# Mutating a helical minibinder against a cupin domain protein

Target, a cupin domain protein: MGTYNTAMQKAFLAGSDSDVHGLISKRTVELDGVAVTQVTFGVGARWSNDLKSYAGTELCELPHVAYVVSGTLAVRMADGAEESFPAGHVMLLPPGHDAWTVGDEPCVFIEFSRGNDYYAH

Starting minibinder, 90 residues: GLKEEEERYRVLMKALRKFEKRYRKFKEDARSGKIKGEEFLELNIRMNAGAEAFLEMLEYFEKVFAKYDEKKAKEIRKELEEARRFFDSV

This is the structural model for those sequences.
């Protein structure tokens, strides 16, 4: 490991395979240990309906930093706090939340992480 | 179950029809110059992202119904192809 990686990298999100759970789909690429995921919440999508059984937890325990491309995501925290994030916003979502699509347009956002190890152990 | 997916599909189709009207209006306003500059760029990104999301949802429902109701799945495939054609042509 005596050298730093100085090479530029790129990846095409739209060309990656989608991982679909009900009305929620994800496309992920990794660049030097950073996962970049395009997440789509379809109309009527809700984490607790569409993704909870796959995750195996009562609420989403992954923190999120994400930019909302289109639509609006509503988020409710375990303590009852709620917020909505329309297009153009950046979200910081602590662990312990549920989320759903607001209205009759899908919500698309791009999230950044260093994989599961970056957020929790 | 399958009854829940039929309801979700019905909700999707209603939302898609409303979105197609907004998409067409946006395209018309862009062509006429009513929407330009930064507003055009922002709306164009959002409209294209929304269109792709609806196509992905139609693909999901086609796959769901293909296991249980081949006629319904073929109808959804037809809707998917018509929507793709609409977004490409308008």

The binder's first two helices lay across strands and loops of the target. There, target Leu23, Val43 and Pro106 offered nonpolar surface, target Asp50, Asp104 and Glu105 carried negative charge, and target Ser25 and Arg27 formed a polar, basic patch.

All structures and changes in binding described here came from computation, not experiment. Each design added one mutation to the incumbent, the best design so far, and was compared with it.

## A53E

A53E, in helix 2, was predicted to bind far more weakly and was discarded. Binder Ala53 had rested against target Pro106, whereas the glutamate could not be placed reliably. This spot probably lacked room for a longer, charged side chain.

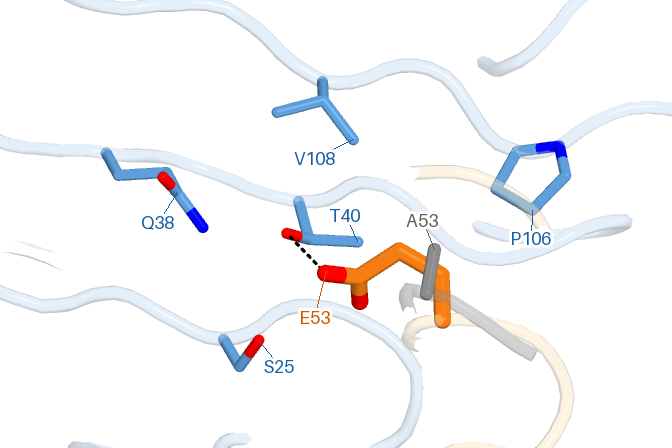
A53E, with the old side chain gray, the new one orange, and target residues including Thr40, Pro106 and Val108 blue. Each close-up shows one of several predicted models, with close polar atoms joined by dashes; a bond that most other predictions lack is treated as absent in the text.

## M57Q

Predicted affinity increased with M57Q, in helix 2, and this design became the incumbent. Methionine had packed against target Gly42, Val43 and Pro106. Glutamine lay against target Leu23 and Gly42 and hydrogen-bonded to the Val43 backbone. A polar amide may have suited this loop's accessible backbone better than a nonpolar group.

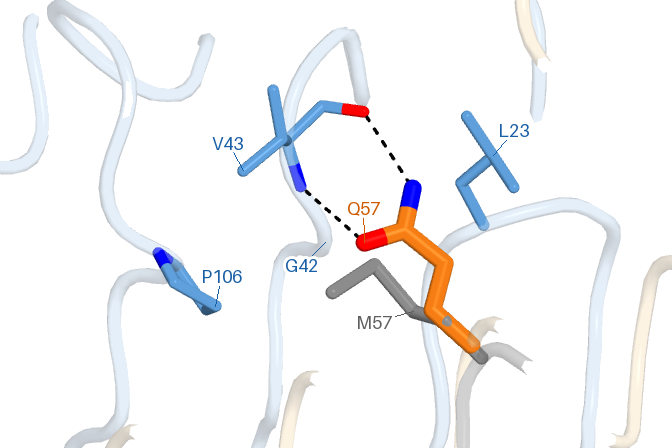
M57Q beside target Leu23, Gly42, Val43 and Pro106.

## E56S

E56S, in helix 2, gave a poorer predicted binder and was dropped. In the incumbent, Glu56 hydrogen-bonded to target Ser18 and Ser25. Serine made no lasting contact, presumably because it was too short to reach them.

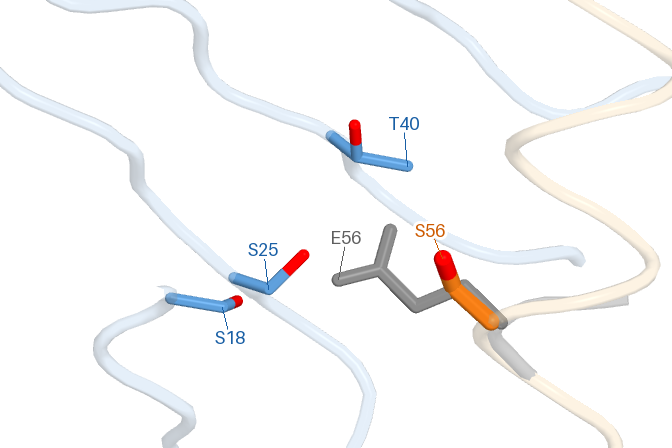
E56S near target Ser18, Ser25 and Thr40.

## R22Q

R22Q, in helix 1, was expected to hurt binding and was not kept. Arginine had formed salt bridges with target Asp104 and Glu105. Neutral glutamine engaged neither, and binder Phe19 also lost its contact with Glu105. This acidic loop appeared to favor a positive partner.

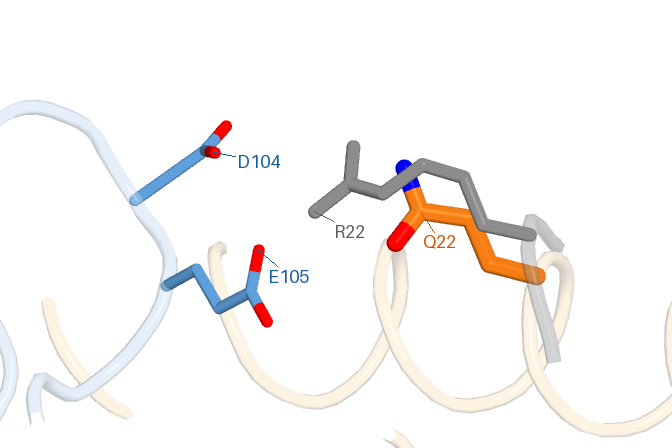
R22Q with target Asp104 and Glu105.

## A49L

A49L, in helix 2, was predicted to be neutral, so the incumbent stayed. Alanine had only grazed target Val69, Ser70 and Val108. Leucine settled against the valines, and binder Glu52 gained a salt bridge with target Arg27. However, binder Phe19 and Arg46 lost contact with target Glu105 and Ala87, respectively, perhaps offsetting the gains.

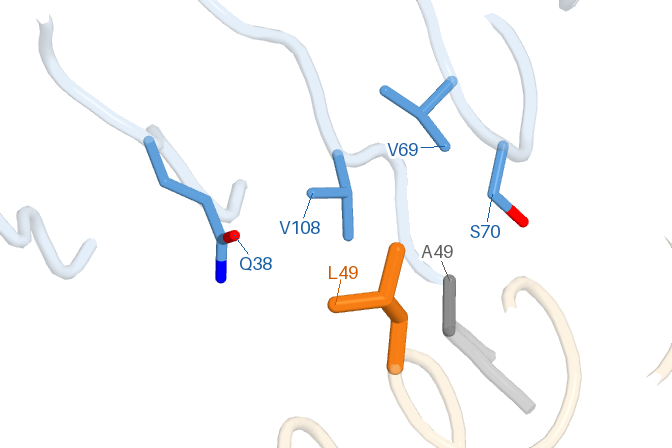
A49L beside target Val69, Ser70 and Val108.

## A49Y

The A49Y design was predicted to bind more tightly and became the incumbent, retaining M57Q. Like leucine, tyrosine covered target Val69 and Val108, so reaching them could not alone explain the gain. Binder Arg46 also left target Ser70 and Ala87 for a salt bridge with Glu105. The broad ring, the new charge pair, or both may have been responsible.

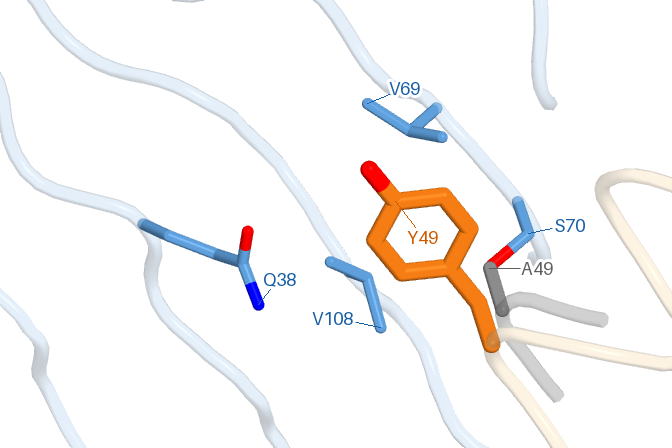
A49Y beside target Gln38, Val69, Ser70 and Val108.

## E5M

Predicted affinity decreased with E5M, in helix 1, and the mutation was set aside. Neither side chain touched the target consistently. Among several shifts elsewhere, binder Arg46 lost its salt bridge with target Glu105, but no direct contact explained the result.

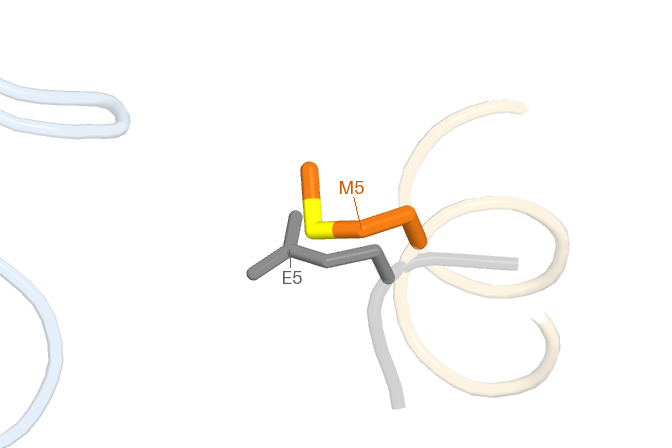
E5M, with no target residue close enough to be drawn.

## E56K

E56K was predicted to be deleterious, and glutamate stayed. In this comparison, binder Glu56 hydrogen-bonded to target Ser25 and paired with target Arg27. Lysine found a hydrogen bond to target Ser18 but brought positive charge near Arg27, probably turning attraction into repulsion.

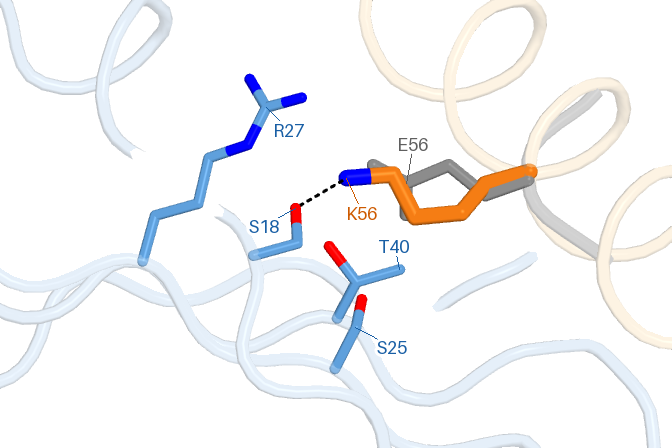
E56K near target Ser18, Ser25 and Arg27.

## F54V

With F54V, in helix 2, the design was predicted to bind more weakly and was dropped. Phenylalanine had spanned target Val43 and Pro106, while valine reached only Pro106. The smaller side chain likely buried less nonpolar surface.

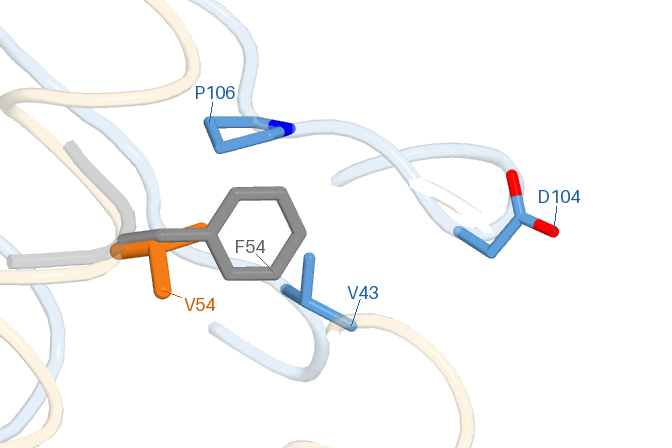
F54V with target Val43, Asp104 and Pro106.

## R46E

R46E, in helix 2, produced a far poorer predicted binder and was rejected. Glutamate touched target Ser70 but placed negative charge beside target Glu105, arginine's former salt-bridge partner. Binder Arg22 also lost its bridge to target Asp104, suggesting that the disturbance spread along the acidic loop.

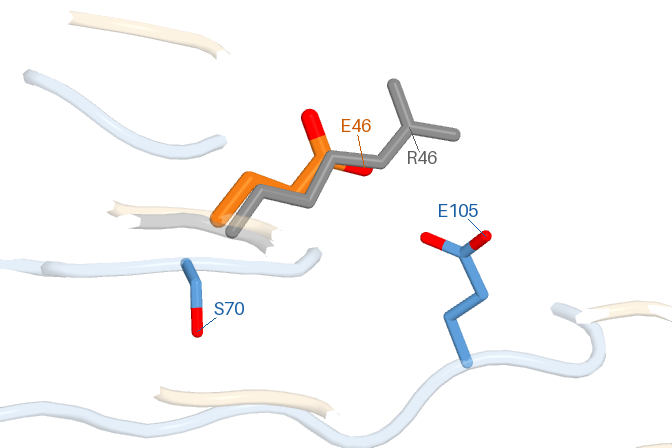
R46E near target Ser70 and Glu105.

## R46M

R46M was expected to hurt binding, so arginine remained. Methionine likewise rested on target Ser70, without a salt bridge to Glu105. The predicted order of positive, then neutral, then negative suggested that charge mattered at this position.

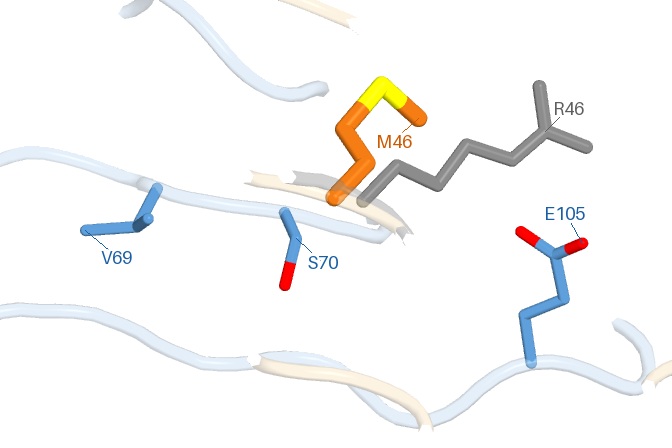
R46M near target Val69, Ser70 and Glu105.

## Y49V

Y49V decreased predicted affinity and was not adopted. Valine kept tyrosine's contacts with target Val69 and Val108 and added Ser70, but the bridge from binder Arg46 to target Glu105 disappeared. As with leucine, aliphatic packing seemed unable to substitute for tyrosine.

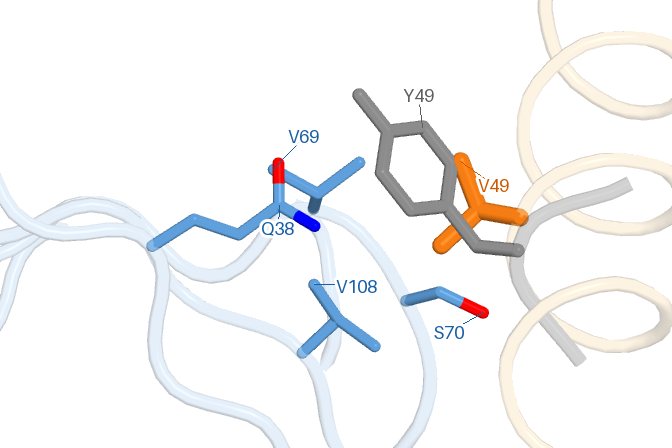
Y49V beside target Val69, Ser70 and Val108.

## Q57I

Q57I was predicted to be strongly deleterious and was discarded. Isoleucine still met target Leu23 and Gly42, but its side chain could not hydrogen-bond to the Val43 backbone. A branched hydrocarbon may have fitted poorly against the loop's polar backbone.

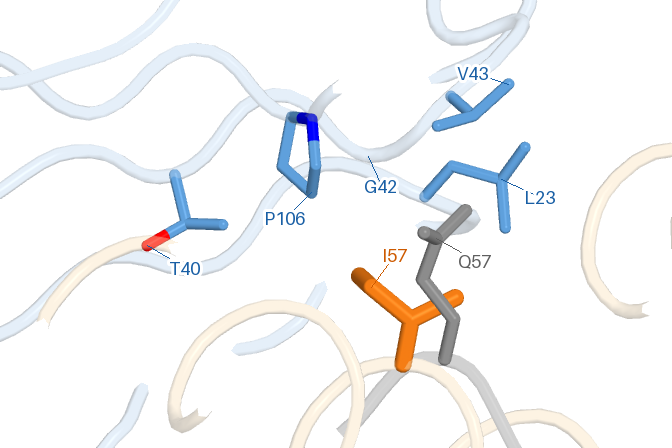
Q57I with target Leu23, Gly42 and Val43.

## Q57N

Q57N gave a better predicted binder, which became the incumbent. Asparagine, shorter by one methylene, kept the contact with target Leu23 but gave up Gly42 and the hydrogen bond to Val43. The contacts did not explain the gain, and that bond was evidently dispensable. A compact polar group may simply have been easier to accommodate.

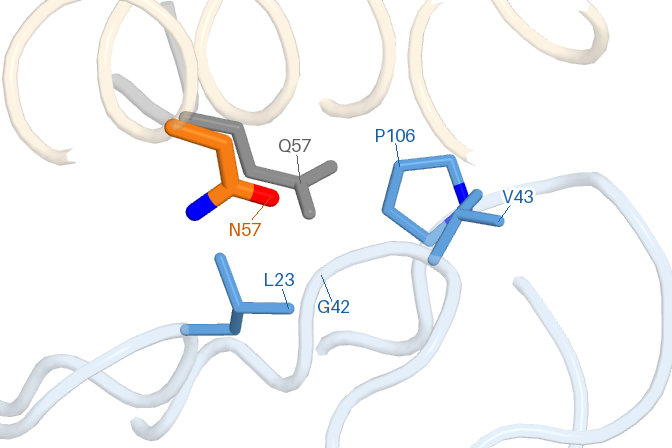
Q57N with target Leu23, Gly42, Val43 and Pro106.

## R8K

Predicted affinity decreased sharply with R8K, in helix 1, leaving the incumbent in place. Arginine had lain against target Leu23, hydrogen-bonded to the Gly44 backbone and paired with Asp50. Lysine merely brushed Leu23. Because the charge was unchanged, the reach and hydrogen-bonding geometry of arginine's guanidinium group probably mattered.

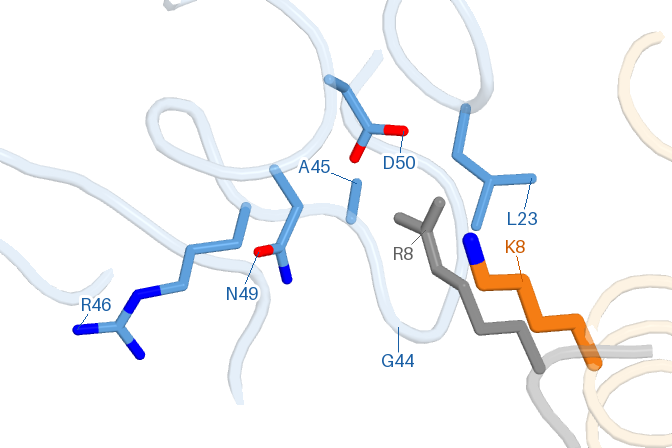
R8K near target Leu23, Gly44 and Asp50.

## Y60M

Y60M, in helix 2, was predicted to bind much more weakly and was rejected. Tyrosine had covered target Gly22 and Leu23, whereas methionine contacted Leu23, Ser25 and Thr40. Other contacts shifted too, with binder Glu56 losing its hydrogen bond to target Ser18. A flat ring may have fitted best over the glycine.

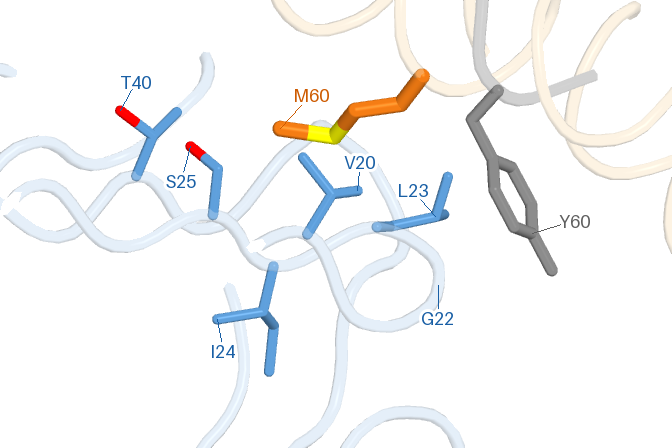
Y60M beside target Gly22, Leu23, Ser25 and Thr40.

## F61R

F61R, in helix 2, was expected to hurt binding greatly and was dropped. Both side chains touched target Leu23, although binder Asn57 lost its own contact with that leucine. Burying a charge against nonpolar surface was a plausible cost.

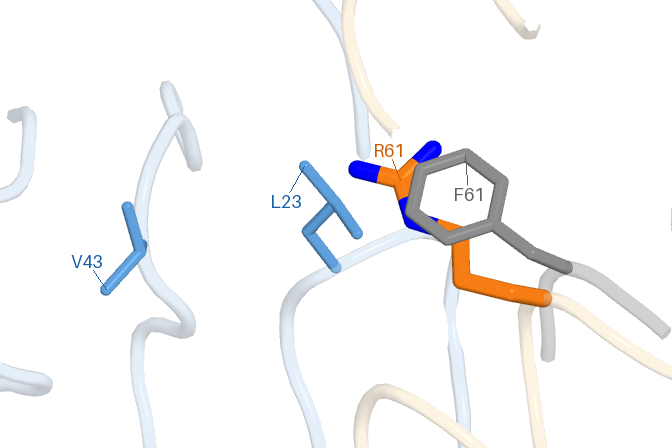
F61R with target Leu23 and Val43.

## A15F

A15F, in helix 1, yielded a poorer predicted binder, so alanine stayed. Phenylalanine touched target Val43 and Asp104, as alanine had, but binder Lys18 lost its salt bridge to Asp104. The ring may have crowded that pair.

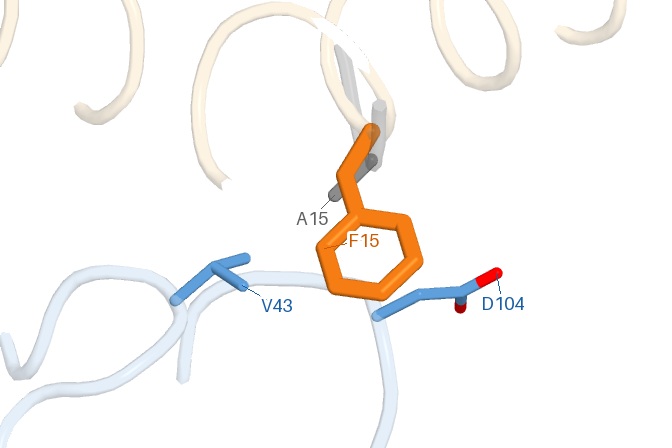
A15F beside target Val43 and Asp104.

## The final design: A49Y and M57N

The best design carried A49Y and M57N, the latter reached through glutamine. It was predicted to bind far more tightly than the starting design, and its interface was modelled with confidence.

Final sequence: GLKEEEERYRVLMKALRKFEKRYRKFKEDARSGKIKGEEFLELNIRMNYGAEAFLENLEYFEKVFAKYDEKKAKEIRKELEEARRFFDSV

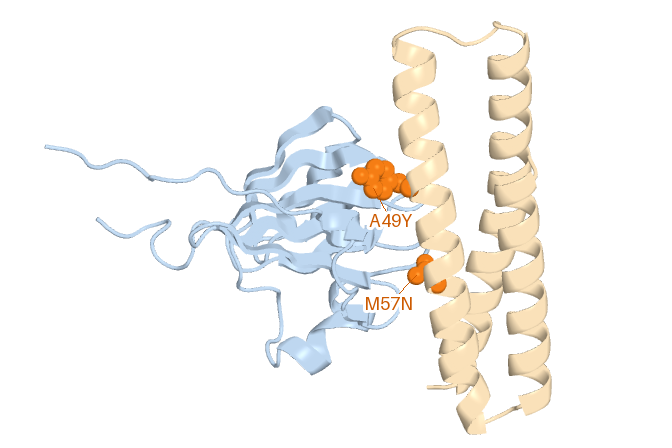
The final complex, with the target pale blue, the binder pale orange, and the side chains introduced by A49Y and M57N as orange spheres.

## What this target wants from a binder

The predictions favored complementary charges. Binder Lys18, Arg22 and Arg46 faced the target's Asp104–Glu105 loop, while binder Glu52 and Glu56 served the patch around target Ser25 and Arg27. Binder position 8 needed arginine, rather than lysine, to engage target Gly44 and Asp50.

They also favored aromatic rings on nonpolar surface: binder Tyr49 on target Val69 and Val108, binder Phe54 on target Val43 and Pro106, and binder Tyr60 and Phe61 around target Leu23. Binder position 57 preferred an amide, especially asparagine, and positions 15 and 53 did better with alanine than with the larger residues tried.

The modelled results argued against reversing or neutralizing paired charges, replacing those rings, placing a nonpolar side chain at binder position 57, or crowding those alanine sites.